The target is a fungal profilin.

Target sequence: MSWQAYVDNNLVGTGKISKAAILGLQGGVWAASSGYTISPEEQKALTAGYVNSDGVQANGVRLGGQKFFCLQANKESIYGKKGGDGVVTAKCIQCILVGEYAAPTQPGEATKVVEGLADYLRGVGY

Starting minibinder sequence: QQRREDEALIDIIEALLEIFSEEHDRIEAQGQGEKILEEIVAVKRRLQRYYEIVQRRLRRQEDQ

Folding the sequences together gives this model.
């Protein structure tokens, strides 16, 4: 299955994720849903947040030109929220999954989708 | 009952984190208040730690 197929089928296709991307830990967008642009600056800030969360805590989680307040940041997950909308990110072995959700989707529904795919990818080495 | 309490804690912690994040941005925009910003960051980190604990507890219950 291609990286774009993971984005299209396992993230956006669930109906719980409005915009999704897969980012390489060494940089670069492996795949992204239509129109979802994550800038090199946003990619770098997110990856740095997994090493040390001070930046995302102070400046928010910035993805797709939007700022989400940092809801959670640890070595495996960084979550952001912006009112009823939000973003779930999960770090795998070689990549980071990014999934935005919008009201009325509940945060837990989006989290389950993104973390479920992350668990699978970690289990197969990615 | 424990599940309902954990769901309520999640909602309360999320609301507090949003309020403190908005307060942080407001004070930072004013250009003064470094000590206050440090205190807000410290409180947010404590709340985030507890949020992680409750969230993991809820996920274990959902996986059963």
């Amino acid at each position: 299955m291609s990286w774009q197929a993971y984005v299209d089928n396992n993230l956006v296709g669930t109906g719980k994720i409005s915009k999704a991307a897969i980012l390489g830990l060494q940089g670069g967008v492996w795949a992204a849903s239509s129109g979802y642009t994550i800038s090199p600056e946003e990619q770098k800030a997110l990856t740095a947040g997994y090493v040390n969360s001070d930046g995302v805590q102070a400046n928010g989680v910035r993805l797709g030109g939007q700022k989400f307040f940092c809801l959670q940041a640890n070595k495996e997950s960084i979550y952001g929220k912006k009112g009823g909308d939000g973003v779930v990110t999960a770090k795998c072995i070689q990549c980071i999954l990014v999934g935005e959700y919008a009201a009325p989707t509940q945060p837990g529904e989006a989290t389950k989708v993104v973390e479920g795919l992350a668990d699978y990818l970690r289990g197969v080495g990615y | 009952q424990q599940r309902r309490e954990d769901e309520a804690l999640i909602d309360i912690i999320e609301a507090l984190l949003e309020i403190f994040s908005e307060e942080h941005d407001r004070i930072e925009a004013q250009g003064q208040g470094e000590k206050i910003l440090e205190e807000i960051v410290a409180v947010k980190r404590r709340l985030q730690r507890y949020y992680e604990i409750v969230q993991r507890r809820l996920r274990r219950q959902e996986d059963q």

All structures and binding effects described here were computed, and none has been tested by experiment.

The first variant placed L17K, E18K and R59L in the starting design, which served as the template, the best design so far. Binder L17 had rested against target F69 and L71, E18 against F69, and R59 had grazed target T111 and E115. The combined change seemed, in the models, to hurt badly. No reliable bound arrangement emerged. Two lysines may have been poor partners for the hydrophobic F69/L71 surface, although no single substitution could be blamed.

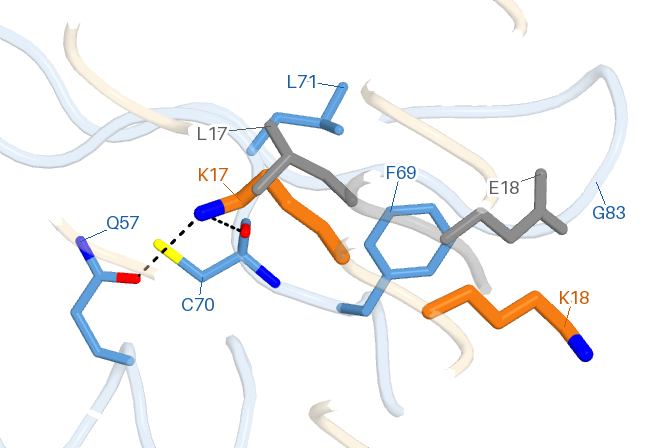
L17K and E18K near target F69 and L71, with old side chains gray, new ones orange and target residues blue. Throughout, dashed lines are the polar contacts of just the one model drawn; only those that persist from model to model count as bonds in the text.

Next came E14W, L17M and R45I. Binder E14 had contacted target L71 and K81, L17 had met F69 and L71, and R45 had formed a salt bridge with target D54. Together, these substitutions severely impaired predicted binding. The complex could not be modeled with confidence. Isoleucine cannot keep the ion pair with D54, and tryptophan may have been too bulky, but their effects were not separated.

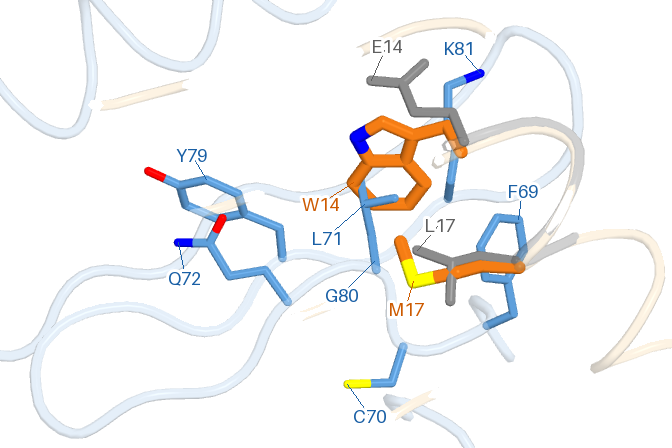
E14W and L17M, overlaid on the template's pose, near target F69, L71 and K81.

L17R changed only the leucine that lay against target F69 and L71. In this variant, predicted recognition of the target was poorer. Its placement was uncertain, so no new contacts could be read. A charged group is costly to bury against nonpolar side chains, which probably explained why leucine suited this site better.

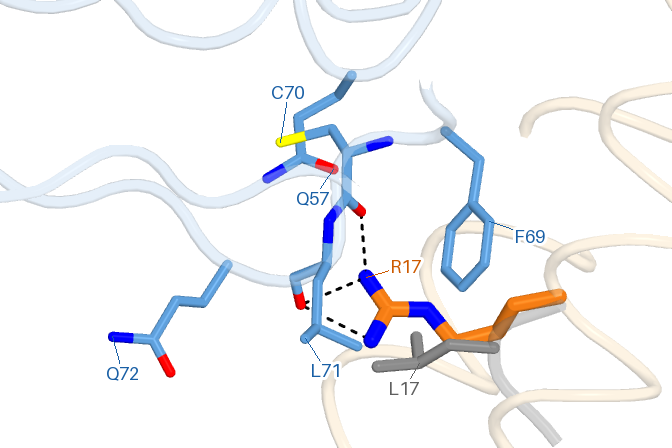
L17R near target F69 and L71.

S21V, H24F and E52R were introduced together. Binder S21 had touched target F69, H24 had brushed A58, and E52 had contacted Q72 and N74, hydrogen bonding to the latter. The variant was predicted to engage the target less strongly than the template did. It had no dependable pose. Replacing an acceptor with arginine may have broken the bond to N74, though the other substitutions could also have contributed.

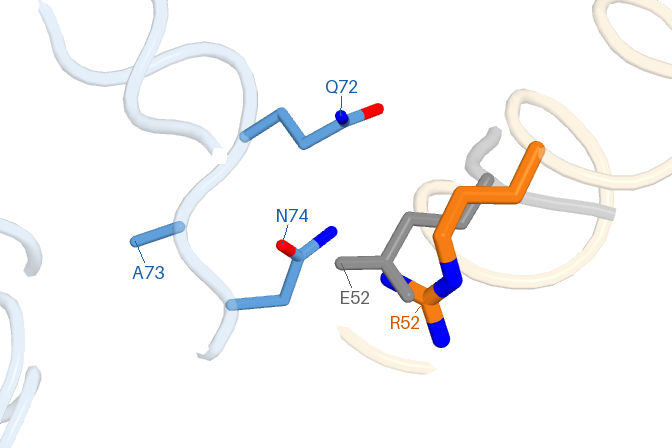
E52R near target Q72 and N74.

E14Q removed the charge from a binder side chain lying against target L71 and K81. Computed binding was on par with that of the template, which was retained. Glutamine kept both contacts, while binder R45 and Q48 made additional ones with target Q57. At this stage, the length and shape of residue 14 appeared to matter more than its charge.

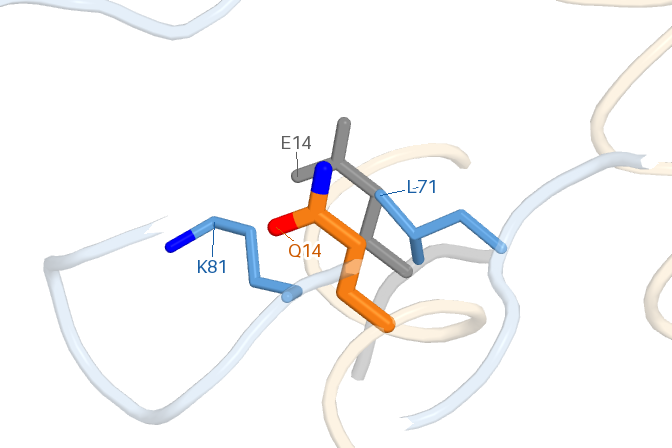
E14Q near target L71 and K81.

Q48S shortened a residue in the binder's second helix that had hydrogen bonded to target Q57 and the C70 backbone and leaned on L71. The calculations indicated that it strongly favored complex formation. Serine kept a bond to Q57 and exchanged the C70 bond for one to the L71 backbone. Binder V41 gained contact with target A58, and K44 with Q57, while S21 lost touch with F69. A smaller polar side chain plausibly let the helix settle closer while still satisfying the target's polar groups. This variant became the template.

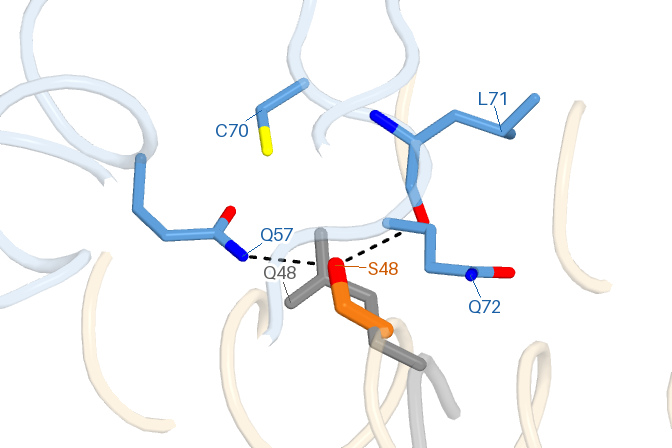
Q48S near target Q57, C70 and L71.

K44L and Y51F came next. Binder K44 had lain along target Q57 and hydrogen bonded to its backbone, and Y51 had contacted target L71. The pair seemed to hurt predicted binding greatly. The model gave no trustworthy complex. Both substitutions removed a polar group, and leucine may have fitted poorly beside Q57, but the cause remained unresolved.

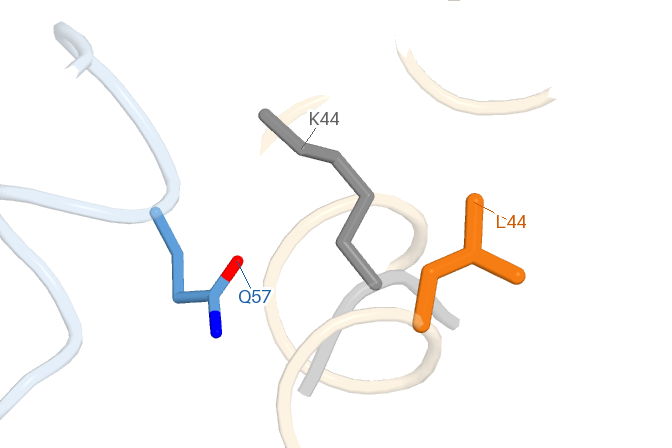
K44L, overlaid on the template's pose, near target Q57.

Another variant combined E14L, R45Y and Y51F. Binder E14 had met target L71 and K81, R45 had paired with D54, and Y51 had touched L71. Introduced into the template, these changes sharply impaired modeled binding. Again, the pose was uncertain. Losing the positive charge opposite D54 was one plausible cause. Y51F was shared with the preceding variant, but it was never examined alone.

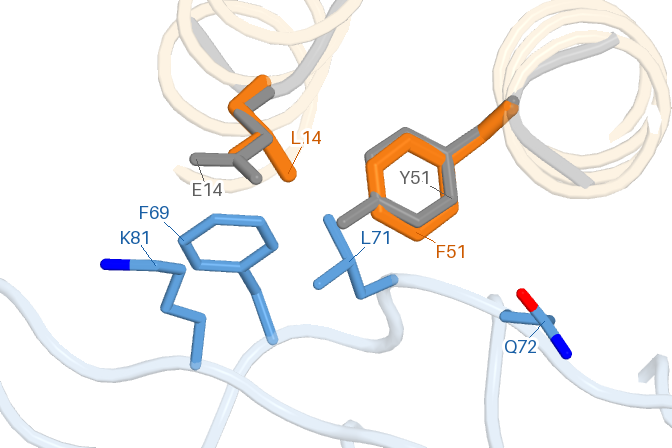
E14L and Y51F, overlaid on the template's pose, near target F69, L71 and K81.

K44S and Y51W altered the binder lysine bonded to the backbone of target Q57 and the tyrosine beside target L71. Predicted recognition of the target was better in this variant. W51 spread across target L71, Q72 and Y79, whereas S44 only skimmed Q57. Binder E14 traded its packing against target K81 for a salt bridge, and S21 gained a hydrogen bond to target K67. The broader indole ring probably covered more surface, although the smaller residue 44 may also have helped. Both substitutions were carried forward.

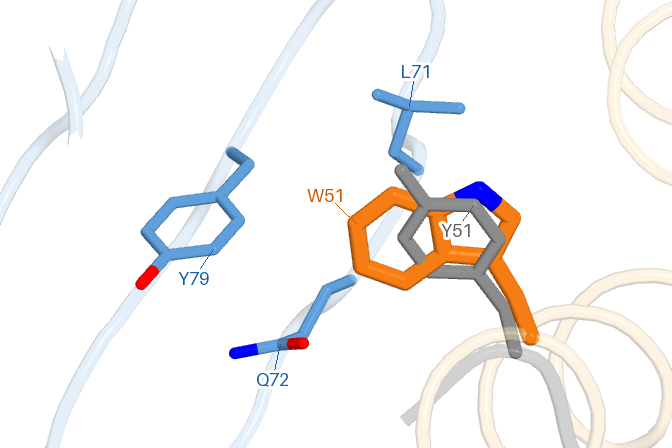
Y51W near target L71, Q72 and Y79.

V41L and Q55F enlarged two side chains on the second helix. Binder V41 had contacted target D54 and A58, while Q55 had no persistent partner. The variant was expected to engage the target more strongly than the template did. L41 added Q57 to its contacts, and F55 nestled against target Y79, P107 and T111. Binder R59 also settled against T111, and E14 regained its packing with K81. Both new residues plausibly buried more nonpolar surface, so the credit could not be divided. The pair entered the template.

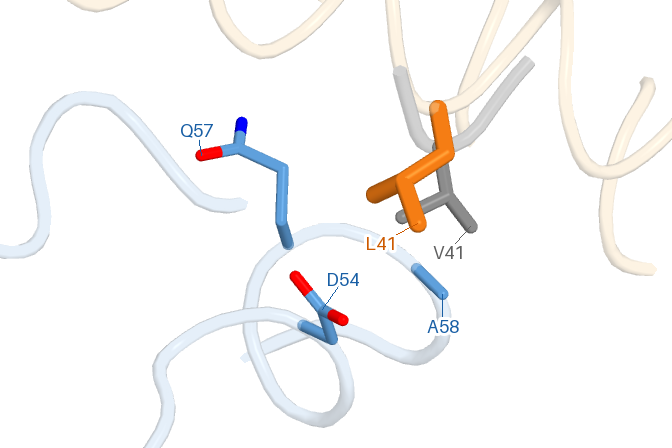
V41L near target D54, Q57 and A58.

H24Y replaced a binder histidine that had touched target A58 and hydrogen bonded to its backbone. Modeled binding was about level with that of the template, which stayed unchanged. Tyrosine kept the contact with A58 but lost the hydrogen bond. Either that bond contributed little or the larger ring made up for it.

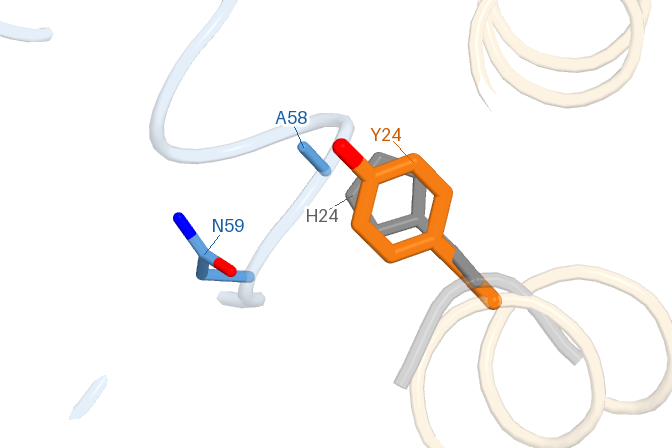
H24Y near target A58 and N59.

E18R and E22F removed two acidic residues from the first helix. Binder E18 had lain against target F69, and E22 had made only glancing contact with K67. Our calculations indicated that the pair strongly disfavored complex formation. No well-defined pose was obtained. The added positive charge may have been unwelcome near the target's K67, but this was an inference without contacts to support it.

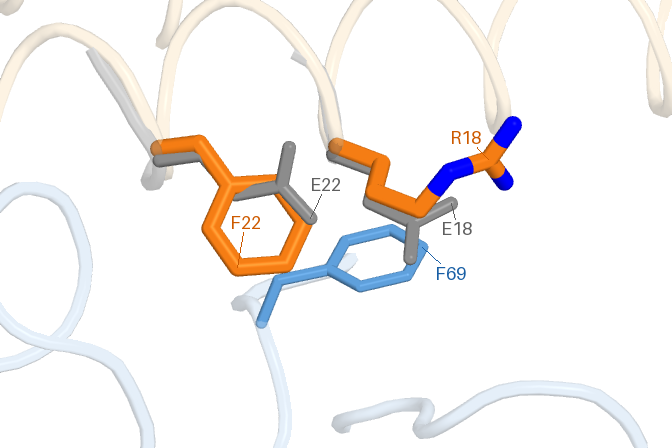
E18R and E22F, overlaid on the template's pose, near target F69.

H24Y returned alongside E28K and R45K. Binder H24 had contacted target A58 and bonded to its backbone, E28 had scarcely reached N59, and R45 had paired with D54 while resting on Q57. This combination seemed to help predicted binding. K28 formed a hydrogen bond with target N59, K45 preserved both of the arginine's interactions, and Y24 touched A58 without the backbone bond. Since H24Y alone had been neutral, the gain probably involved one or both lysines, with the N59 bond the most visible candidate. All three were carried forward.

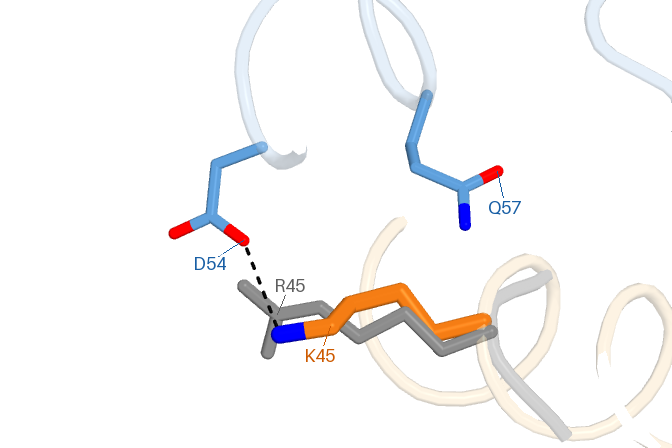
R45K near target D54 and Q57.

E18Y and S48L were then paired. Binder E18 had contacted target F69, and S48 had hydrogen bonded to Q57 and the L71 backbone. In this template, the substitutions greatly impaired computed binding. The binder could not be placed reliably. Leucine is larger than serine and its side chain cannot hydrogen bond, so a poor fit would agree with the earlier benefit of Q48S. A cost from E18Y could not be excluded.

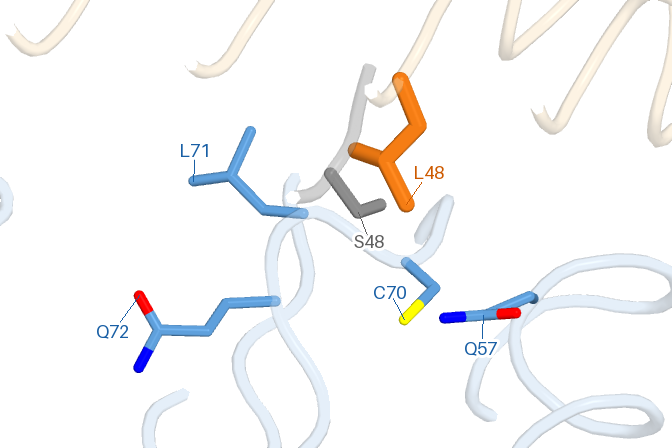
S48L near target Q57, C70 and L71.

The following variant carried E14D, Q32S and S44K. Binder E14 now lay against target F69, L71 and K81 and formed a salt bridge with K81. Q32, in the loop, had no lasting contact, and S44 only grazed target Q57. Predicted recognition was poorer, and the template was kept. D14 retained the salt bridge but none of the packing, S32 stayed clear of the target, and K44 recovered its bond to the Q57 backbone. Binder F55 gained target G108, but S21 lost its bonds to K67 and D25 its salt bridge with R62. The shorter acid may have loosened the first helix's hold.

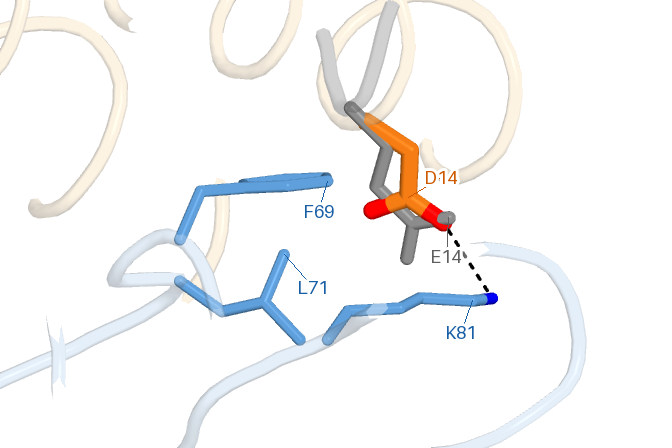
E14D near target F69, L71 and K81.

E14D was also combined with K35A. Binder E14 had made the same contacts with target F69, L71 and K81, whereas K35 had no regular partner. This variant was predicted to engage the target less strongly than the template did. D14 again kept only the salt bridge, and A35 made no steady contact. The two aspartate variants together suggested that charge alone was insufficient, and that glutamate's extra methylene supplied useful packing.

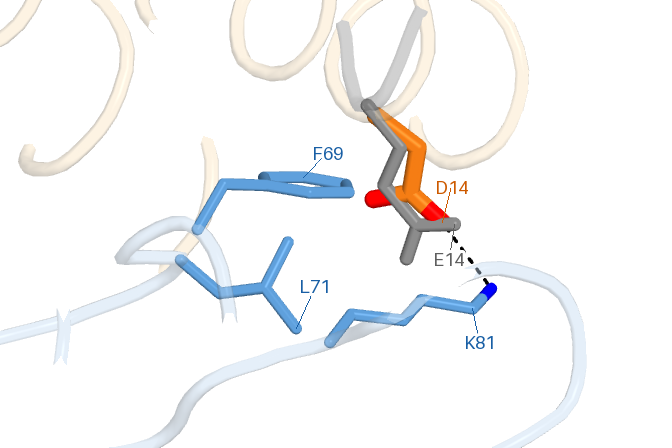
E14D beside target F69, L71 and K81.

E14L and K28I made two charged binder positions hydrophobic. E14 had bridged to target K81 while contacting F69 and L71, and K28 had hydrogen bonded to N59. Modeled binding was far weaker than that of the template. L14 touched only K81, and I28 had no stable partner. Binder S21 and D25 lost their bonds to target K67 and R62, respectively, although S21 gained contact with F69 and F55 with G108. Several polar interactions were apparently surrendered for little packing in return.

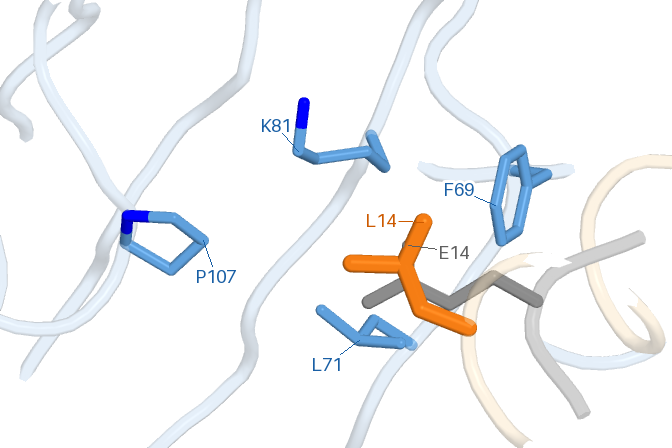
E14L near target F69, L71 and K81.

L9R changed a residue in the binder's first helix that had no sustained contact with the target. The calculations indicated that it was roughly neutral toward complex formation, and it was not adopted. Arginine also stayed out of the interface, which likely explained why so different a side chain was tolerated.

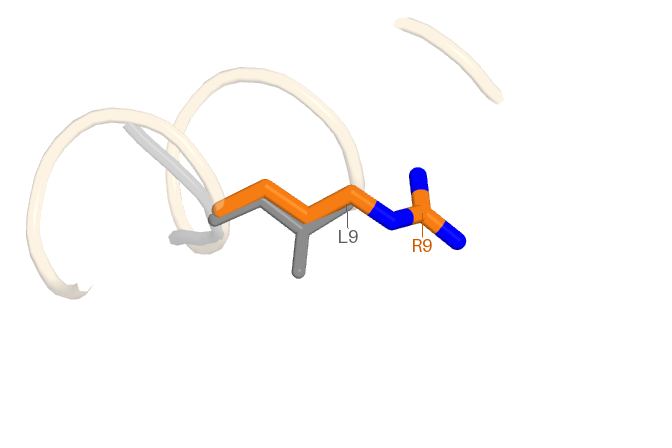
L9R, with no target residue close enough to be drawn.

The best design overall carried H24Y, E28K, V41L, K44S, R45K, Q48S, Y51W and Q55F. Its predicted binding was far better than that of the starting design, and its interface was modeled with confidence.

Final sequence: QQRREDEALIDIIEALLEIFSEEYDRIKAQGQGEKILEEILAVSKRLSRYWEIVFRRLRRQEDQ

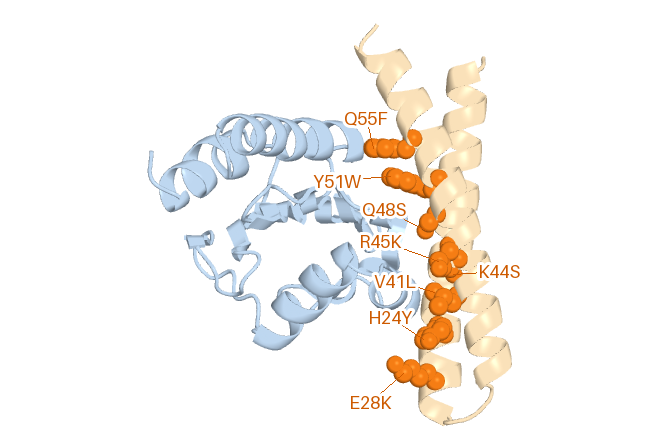
The final complex, with the target pale blue, the binder pale orange and side chains that differ from the start as orange spheres.

The predictions favored a binder that covered the target's nonpolar patches while pairing with the polar groups around them. On the first helix, L17 covered target F69 and L71, helped by E18 at F69. Position 14 appeared to need a long polar side chain, with glutamate reaching F69, L71 and K81. Binder S21 bonded to target K67, D25 paired with R62 and K67, and K28 bonded to N59, while position 24 accepted histidine or tyrosine beside A58.

On the second helix, the clearest preference was for a small hydrogen-bonding residue at 48, facing target Q57 and the L71 backbone. Large aromatics at 51 and 55 covered the surface from L71 and Y79 to P107 and T111, and leucine at 41 met D54, Q57 and A58, although each arrived with another substitution. The favored designs also kept a positive residue at 45 opposite target D54 and glutamate at 52 beside N74.

The models argued against positive charge at 17 and, less directly, against shortening residue 14. Evidence from combined substitutions also discouraged replacing E18, putting bulk at 48, using phenylalanine at 51, or trading the polar residues at 14, 28, 44 and 45 for large hydrophobic ones.